# Redesigning a minibinder against a Pseudoalteromonas DUF7668 domain-containing protein

Target sequence: MDAIKDIENEHPIASHWRPIIKRAVDAFSQNDFGLSTPIENIKPIPVDIALANKSYVSDYGEVLISLPEDTWETSCARWMGDYWQIIVDLFTENEGRSDLVLNGRVMVKNGNISLEIGLIYVP

Starting minibinder: RLREKFEKGGMGIPDFLEKYFKHITSPGWRRQEPREEDYDPELRERLLEEIREIAEEIFDDPDDVEFLMDLLEDADNRILRSMLFMLRRFR

Predicted starting complex, target first:
Amino acid sequence: MDAIKDIENEHPIASHWRPIIKRAVDAFSQNDFGLSTPIENIKPIPVDIALANKSYVSDYGEVLISLPEDTWETSCARWMGDYWQIIVDLFTENEGRSDLVLNGRVMVKNGNISLEIGLIYVP
Amino acid sequence: RLREKFEKGGMGIPDFLEKYFKHITSPGWRRQEPREEDYDPELRERLLEEIREIAEEIFDDPDDVEFLMDLLEDADNRILRSMLFMLRRFR
Repeated sequence: MDAIKDIENEHPIASHWRPIIKRAVDAFSQNDFGLSTPIENIKPIPVDIALANKSYVSDYGEVLISLPEDTWETSCARWMGDYWQIIVDLFTENEGRSDLVLNGRVMVKNGNISLEIGLIYVP
Repeated sequence: RLREKFEKGGMGIPDFLEKYFKHITSPGWRRQEPREEDYDPELRERLLEEIREIAEEIFDDPDDVEFLMDLLEDADNRILRSMLFMLRRFR
């Protein structure tokens, strides 16, 4: 699944972005919402975003787990004109598929992917 | 009553909207070249109308709707589309 530049419609998350997103969520599943060890292709997370996400997941009352393949069936991306905005459905230990989503942005420049982690919330 | 069970612990709707807005307007992504459509006034009017319509549907407190519309007062169409993408997930 290639990235699709379609300003009018949502599309599945590009296949080559999925490992990068998984690595971020794997860190979050280990309670590392700030990505204390930098991850290639992921921008540093602002401290206020990291703290907000940690607090939100704590208040939600579950533990994030590694993303299963099922997330790619429902997670989406939308082209915004010069970047993609993504929403990734998150999974938790006791629920499996949860109400939590991860918002983020993906930019591709000179073939290089840059993922910017946004807010985790319940829509 | 949308999402009230997950707002406890110190993040109300205005705080969430402001934090989300600051995230999507961060300088790292704003260095992109301006696009002509970002300043199209007819598109802007349509996007704002849809944003208000959805916000009125999902927010119980009309003050939260007006807070959002004030926050977006000077936003360009790219920011408005990003906000709209997020809001649609609440439906």

All structures and binding outcomes here were computed rather than measured.

## Step 1: Arg78→Trp and Ser82→Gln

Arg78→Trp with Ser82→Gln versus the starting design, the first incumbent: predicted binding favored the incumbent. In the binder's fifth helix, Arg78 had formed a salt bridge with target Asp82, while Ser82 hydrogen-bonded to target Tyr83 and Gln85. Larger side chains may have crowded this patch, but the variant could not be placed reliably.

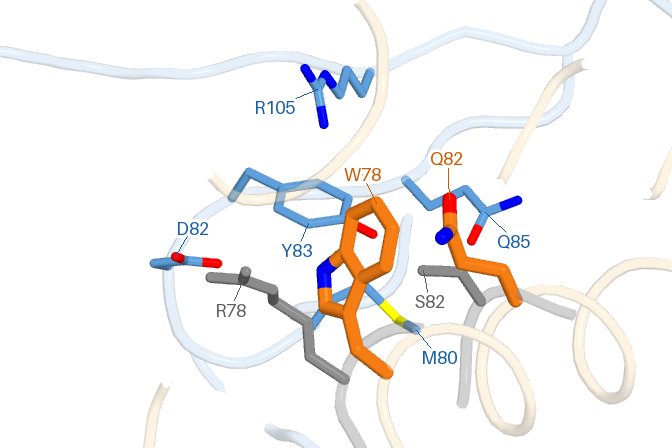
Ser82→Gln and Arg78→Trp near target Asp82, Tyr83 and Gln85, with old side chains gray, new ones orange and target residues blue. Each close-up shows one of several predicted models, with close polar atoms joined by dashes; the text counts only contacts that most of the models share.

## Step 2: Arg3→Gln and Tyr20→Lys

The Arg3→Gln, Tyr20→Lys variant underperformed the incumbent in predicted binding. Binder Arg3 had no lasting contact, but Tyr20, in the second helix, had hydrogen-bonded to target Gln85 and rested against Leu119. Losing that dual-purpose ring was the likelier cause, though the variant's placement was uncertain.

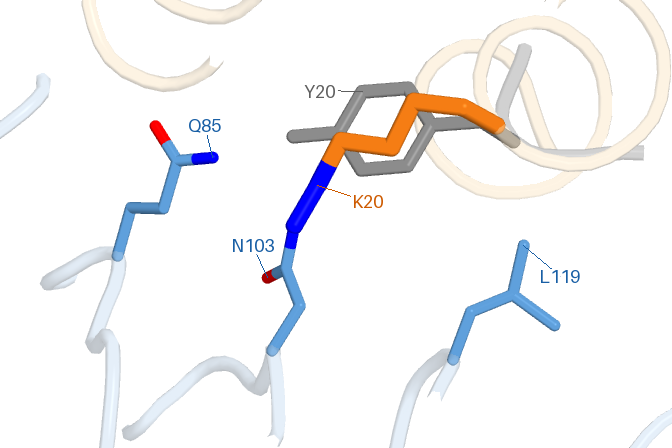
Tyr20→Lys near target Gln85, Asn103 and Leu119.

## Step 3: Arg81→Leu and Arg89→His

Next came Arg81→Leu and Arg89→His, and predicted affinity worsened. These fifth-helix arginines had lain against the target, Arg81 at Ile7 and Arg89 at Ile87 and Pro123. Shorter replacements may have lacked the reach, but no dependable structure emerged.

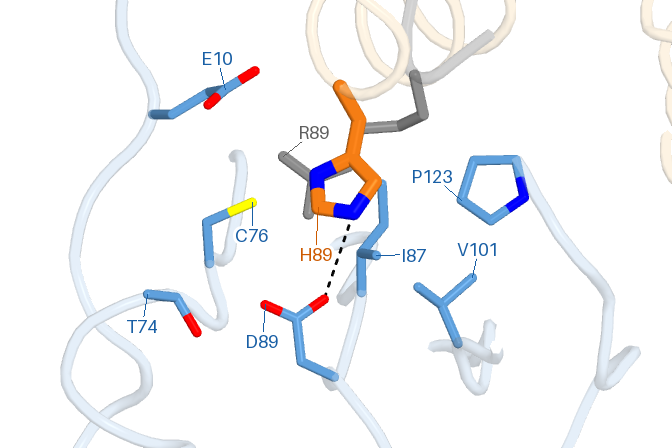
Arg89→His near target Glu10, Ile87 and Pro123.

## Step 4: Tyr20→Arg and His23→Phe

With Tyr20→Arg and His23→Phe, modelled affinity seemed lower than the incumbent's. The binder again gave up Tyr20's ring, along with a histidine that had touched target Gly118. With the binding arrangement unresolved, neither substitution could be singled out.

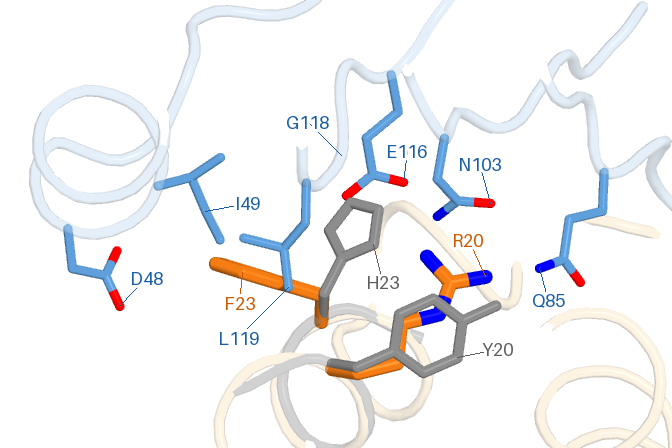
His23→Phe and Tyr20→Arg, laid onto the earlier pose, near target Gln85, Gly118 and Leu119.

## Step 5: Phe16→Tyr and Met86→Phe

With Phe16→Tyr and Met86→Phe, predicted binding came out weaker. Both original residues had leaned on target Tyr121, and binder Phe16 also met target Leu119. An added hydroxyl and a rigid ring might have fitted this greasy patch poorly, although the modelled complex was too uncertain to say.

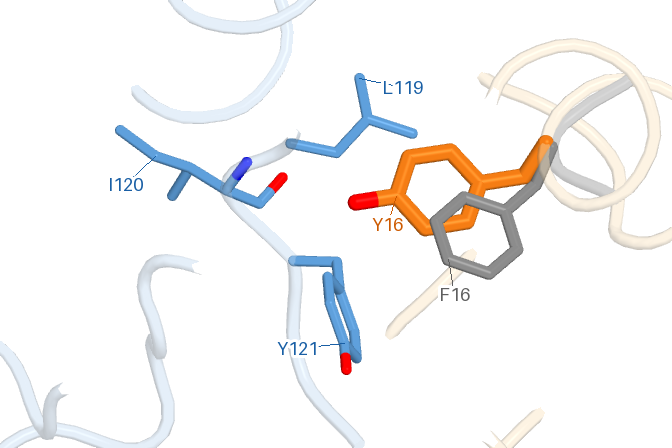
Phe16→Tyr, laid onto the earlier pose, near target Leu119 and Tyr121.

## Step 6: Gln32→Arg and Phe85→Gln

With Gln32→Arg and Phe85→Gln in place, computed binding was weaker than the incumbent's. Binder Gln32 had touched target Asp82 from a loop, whereas Phe85 had nestled among target Cys76, Arg78, Met80, Ile87 and their neighbors. A polar amide probably replaced that broad ring poorly, but the variant found no convincing placement.

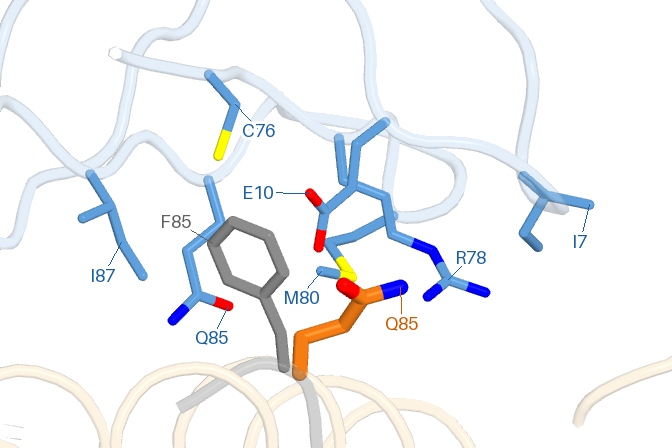
Phe85→Gln, laid onto the earlier pose, near target Cys76, Arg78, Met80 and Ile87.

## Step 7: Lys8→Arg and Arg78→Glu

Lys8→Arg with Arg78→Glu versus the incumbent: a large predicted advantage to the variant. In the binder's first helix, Lys8 had only grazed target Asp59. Arg8 lay against target Tyr60, hydrogen-bonded to its backbone through both main chain and side chain, and formed a salt bridge with target Glu95. Arginine's broad, charged tip suits such combined roles.

Binder Glu78 traded the salt bridge to target Asp82 for a hydrogen bond to target Tyr83, whose bond to binder Ser82 disappeared. Either substitution could have driven the gain, and both were carried forward.

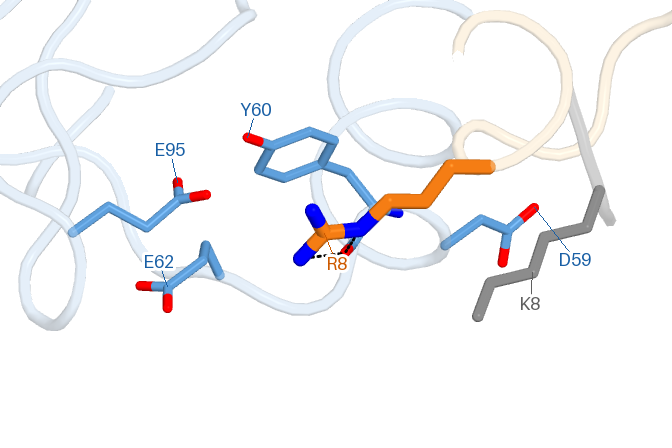
Lys8→Arg, with the old binder laid onto the new pose, near target Asp59, Tyr60 and Glu95.

## Step 8: Glu7→Ala and His23→Ser

The Glu7→Ala, His23→Ser variant outperformed the incumbent in predicted binding, and both substitutions stayed. Binder position 7 made no steady contact either way, and Ser23 gave up histidine's contacts with target Ile49 and Gly118. Elsewhere, binder Trp29 gained a hydrogen bond to target Glu116, and binder Arg89 a salt bridge to target Glu10. The benefit may therefore have been indirect.

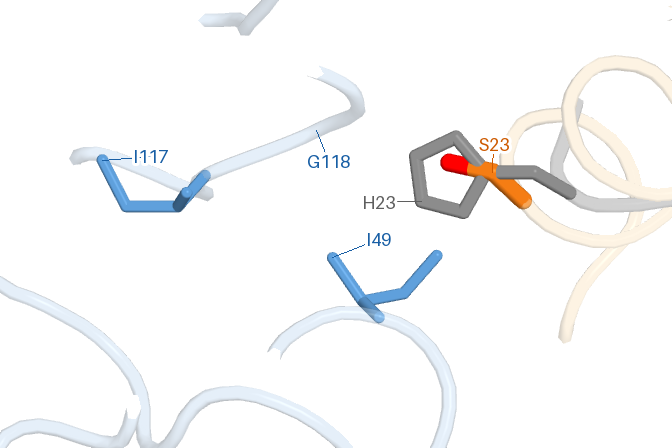
His23→Ser near target Ile49 and Gly118.

## Step 9: Arg3→Gln and Phe6→Met

Arg3→Gln and Phe6→Met followed, and predicted affinity worsened sharply. Binder position 3 remained unengaged. Phe6's backbone had hydrogen-bonded to target Tyr56, which Met6 merely brushed, and binder Phe16 lost target Leu119. The rigid ring may have helped position the first helix.

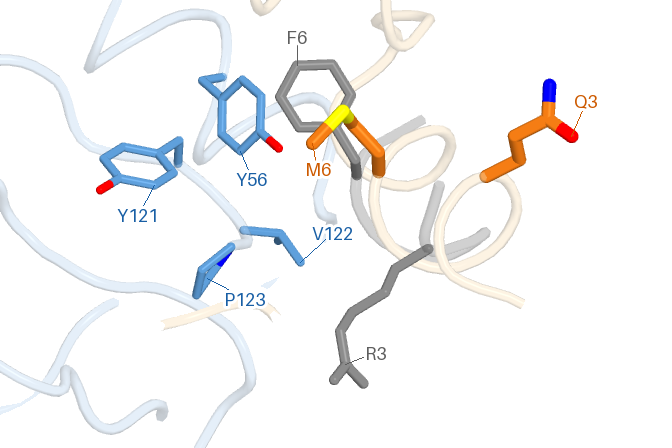
Phe6→Met and Arg3→Gln near target Tyr56, Val122 and Pro123.

## Step 10: Arg35→Asn and Phe85→His

With Arg35→Asn and Phe85→His, modelled affinity appeared far lower. Binder Asn35 lost arginine's contact with target Gly81. His85 touched only target Arg78 and Met80, abandoning Cys76, Ile86 and Ile87, among others, and binder Glu78 and Ser82 each lost a hydrogen bond. As in step 6, a more polar side chain seemed ill suited here, though neither step isolated it.

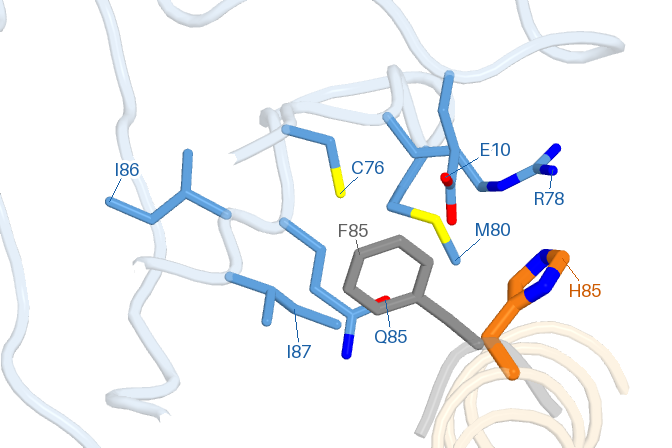
Phe85→His near target Cys76, Arg78, Met80 and Ile87.

## Step 11: Glu33→Arg and Arg81→Tyr

With Glu33→Arg and Arg81→Tyr, predicted binding came out weaker. Binder position 33 skimmed target Asp82 with either charge. Tyr81 removed a positive charge close to target Arg78 but made only glancing contacts, and the Trp29 and Arg89 interactions gained in step 8 vanished. Any relief from repulsion was apparently insufficient.

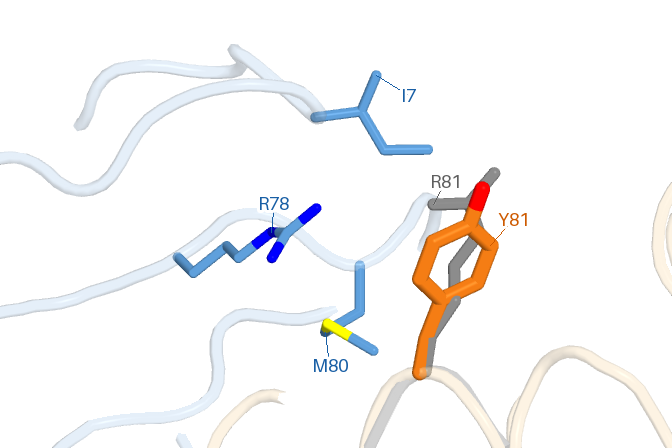
Arg81→Tyr near target Ile7, Arg78 and Met80.

## Step 12: Phe90→Gly

With Phe90→Gly in place, computed binding was much weaker than the incumbent's. Near the binder's C-terminus, Phe90 had covered target Tyr121 and Pro123, while glycine scarcely reached Pro123. Even distant binder Arg8 lost its main-chain bond to target Tyr60. This lone substitution suggested that the ring anchored the interface, though glycine may also have loosened the helix.

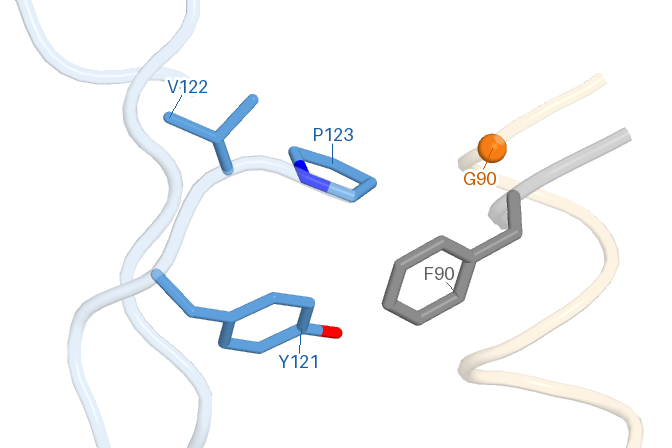
Phe90→Gly near target Tyr121, Val122 and Pro123.

## Step 13: Arg8→His and Glu37→Val

Arg8→His with Glu37→Val versus the incumbent: a large predicted advantage to the incumbent. Binder His8, shorter and mostly uncharged, lost the network with target Tyr60 and Glu95 and only brushed Asp59. Binder Glu37 had barely met target Ile7, so position 8 was the likelier cause.

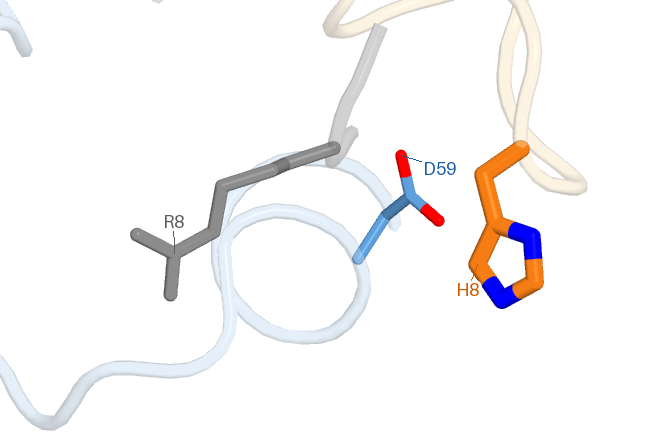
Arg8→His, with the old binder laid onto the new pose, near target Asp59.

## Step 14: Gly10→Asp and Ser23→Met

The Gly10→Asp, Ser23→Met variant fell far short of the incumbent in predicted binding. Binder Met23 added contacts with target Ile49, Gly118 and Leu119. However, Asp10 put a negative charge beside target Asp59, and binder Phe6 and Arg8 lost hydrogen bonds. Repulsion, or the loss of a flexible loop glycine, may have outweighed the added packing.

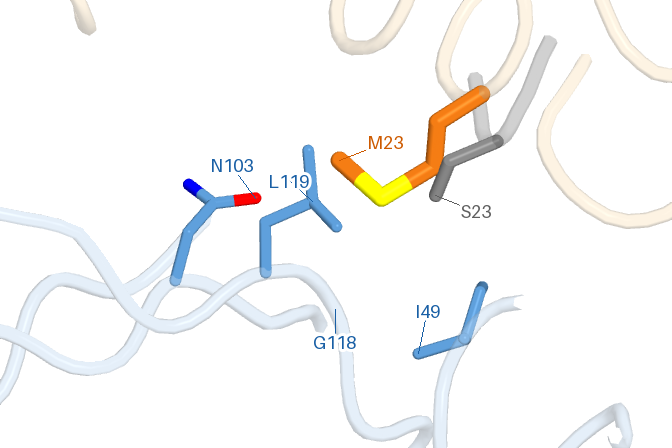
Ser23→Met near target Ile49, Gly118 and Leu119.

## Step 15: Ser26→Thr

After Ser26→Thr, predicted affinity was roughly maintained, and the incumbent stayed. Neither residue at this binder loop position held a steady target contact, so the extra methyl group had little to affect.

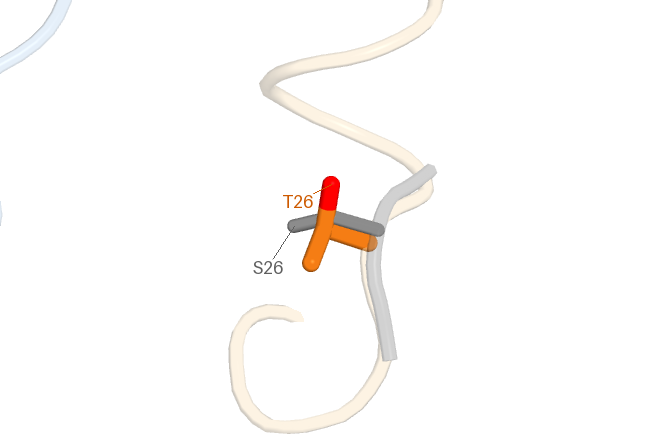
Ser26→Thr, with no target residue close enough to draw.

## Step 16: Lys5→Tyr and Glu78→Tyr

With Lys5→Tyr and Glu78→Tyr, modelled affinity seemed far lower. Binder Lys5 had formed a salt bridge with target Asp99, and Glu78 a hydrogen bond with target Tyr83. Neutral rings offered neither charge, a plausible explanation that the unreliable structure could not confirm.

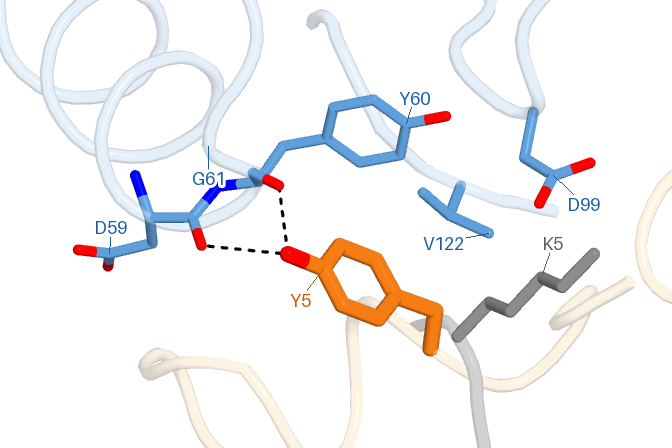
Lys5→Tyr near target Tyr60, Asp99 and Val122.

## Step 17: Arg3→Glu

With Arg3→Glu, predicted binding came out about equal, leaving the incumbent in place. Binder position 3 stayed unengaged, while binder Arg89 switched its salt bridge from target Glu10 to Asp89. Tolerance of this charge reversal pointed toward Tyr20→Lys and Phe6→Met as the costly substitutions in steps 2 and 9.

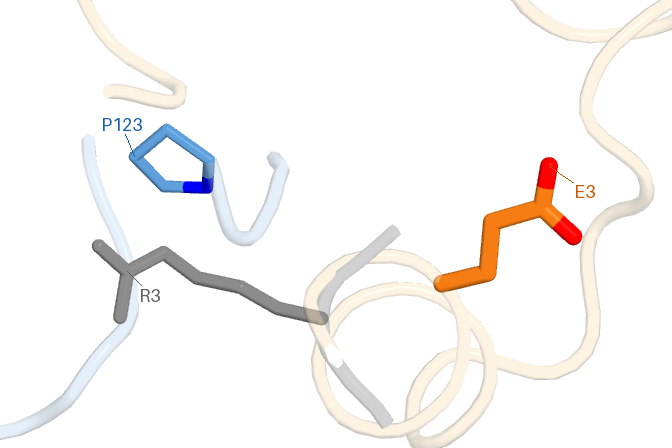
Arg3→Glu near target Pro123.

## Step 18: Tyr39→Arg and Ser82→Asn

With Tyr39→Arg and Ser82→Asn in place, computed binding was stronger, and both were kept. Binder position 39, in a loop, had no steady contact before or after. Asn82 preserved serine's hydrogen bonds to target Tyr83 and Gln85 and also nestled against Gln85. Its compact amide may have filled the space better, although it was not tested alone.

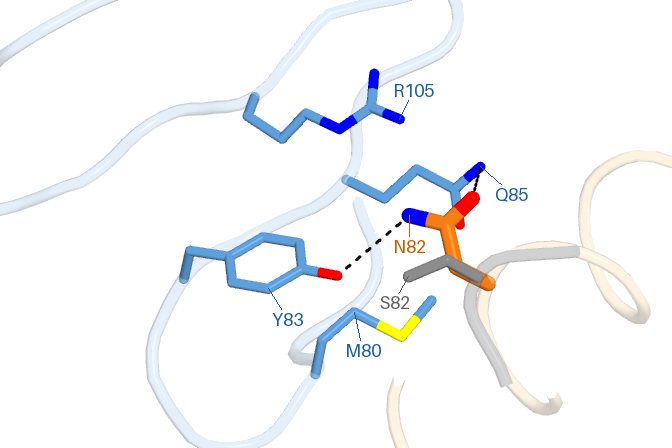
Ser82→Asn near target Tyr83, Gln85 and Arg105.

## Step 19: Pro14→Arg

Pro14→Arg versus the incumbent: predicted binding favored the variant, which became the incumbent. Neither residue steadily touched the target, and only small shifts occurred elsewhere, so the contacts did not explain the gain. Removing proline may have subtly altered the binder's second helix.

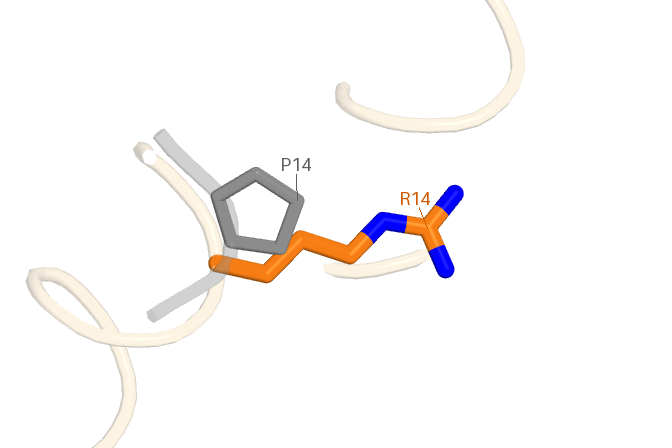
Pro14→Arg, with no target residue close enough to draw.

## The resulting design

The best design carried Glu7→Ala, Lys8→Arg, Pro14→Arg, His23→Ser, Tyr39→Arg, Arg78→Glu and Ser82→Asn. It was predicted to bind far better than the starting design, with a confidently modelled interface.

Final sequence: RLREKFARGGMGIRDFLEKYFKSITSPGWRRQEPREEDRDPELRERLLEEIREIAEEIFDDPDDVEFLMDLLEDADNEILRNMLFMLRRFR

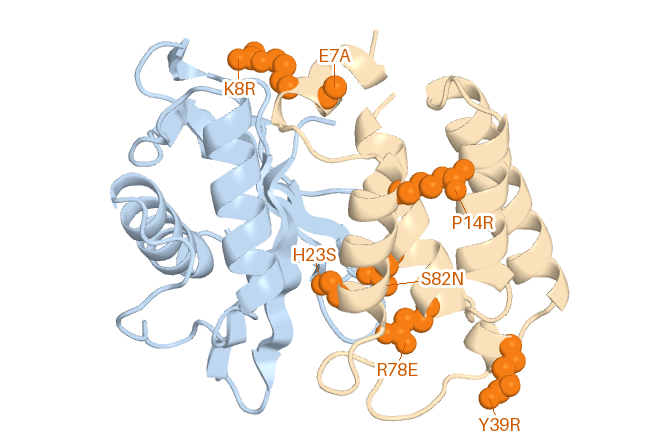
The whole final complex, with the target pale blue, the binder pale orange and side chains that differ from the start as orange spheres.

## What this target wants from a binder

The predictions favor aromatic rings on the target's nonpolar patches: binder Phe90 over target Tyr121 and Pro123, binder Phe85 against target Ile86 and Ile87, and binder Phe16 and Tyr20 by target Leu119. Only Phe90 was tested alone.

They also favor well-placed polar groups: binder Arg8 engaging target Tyr60 and Glu95, binder Glu78 accepting a hydrogen bond from target Tyr83, and a compact binder Asn82 bridging target Tyr83 and Gln85. Binder positions 3 and 26 tolerated the single substitutions tried.

Judging mostly from paired substitutions, the predictions discourage removing the binder's rings at positions 6, 20, 85 and 90, replacing its arginines at 8 and 81, putting aromatics at 78, enlarging Ser23, or placing an acid beside target Asp59.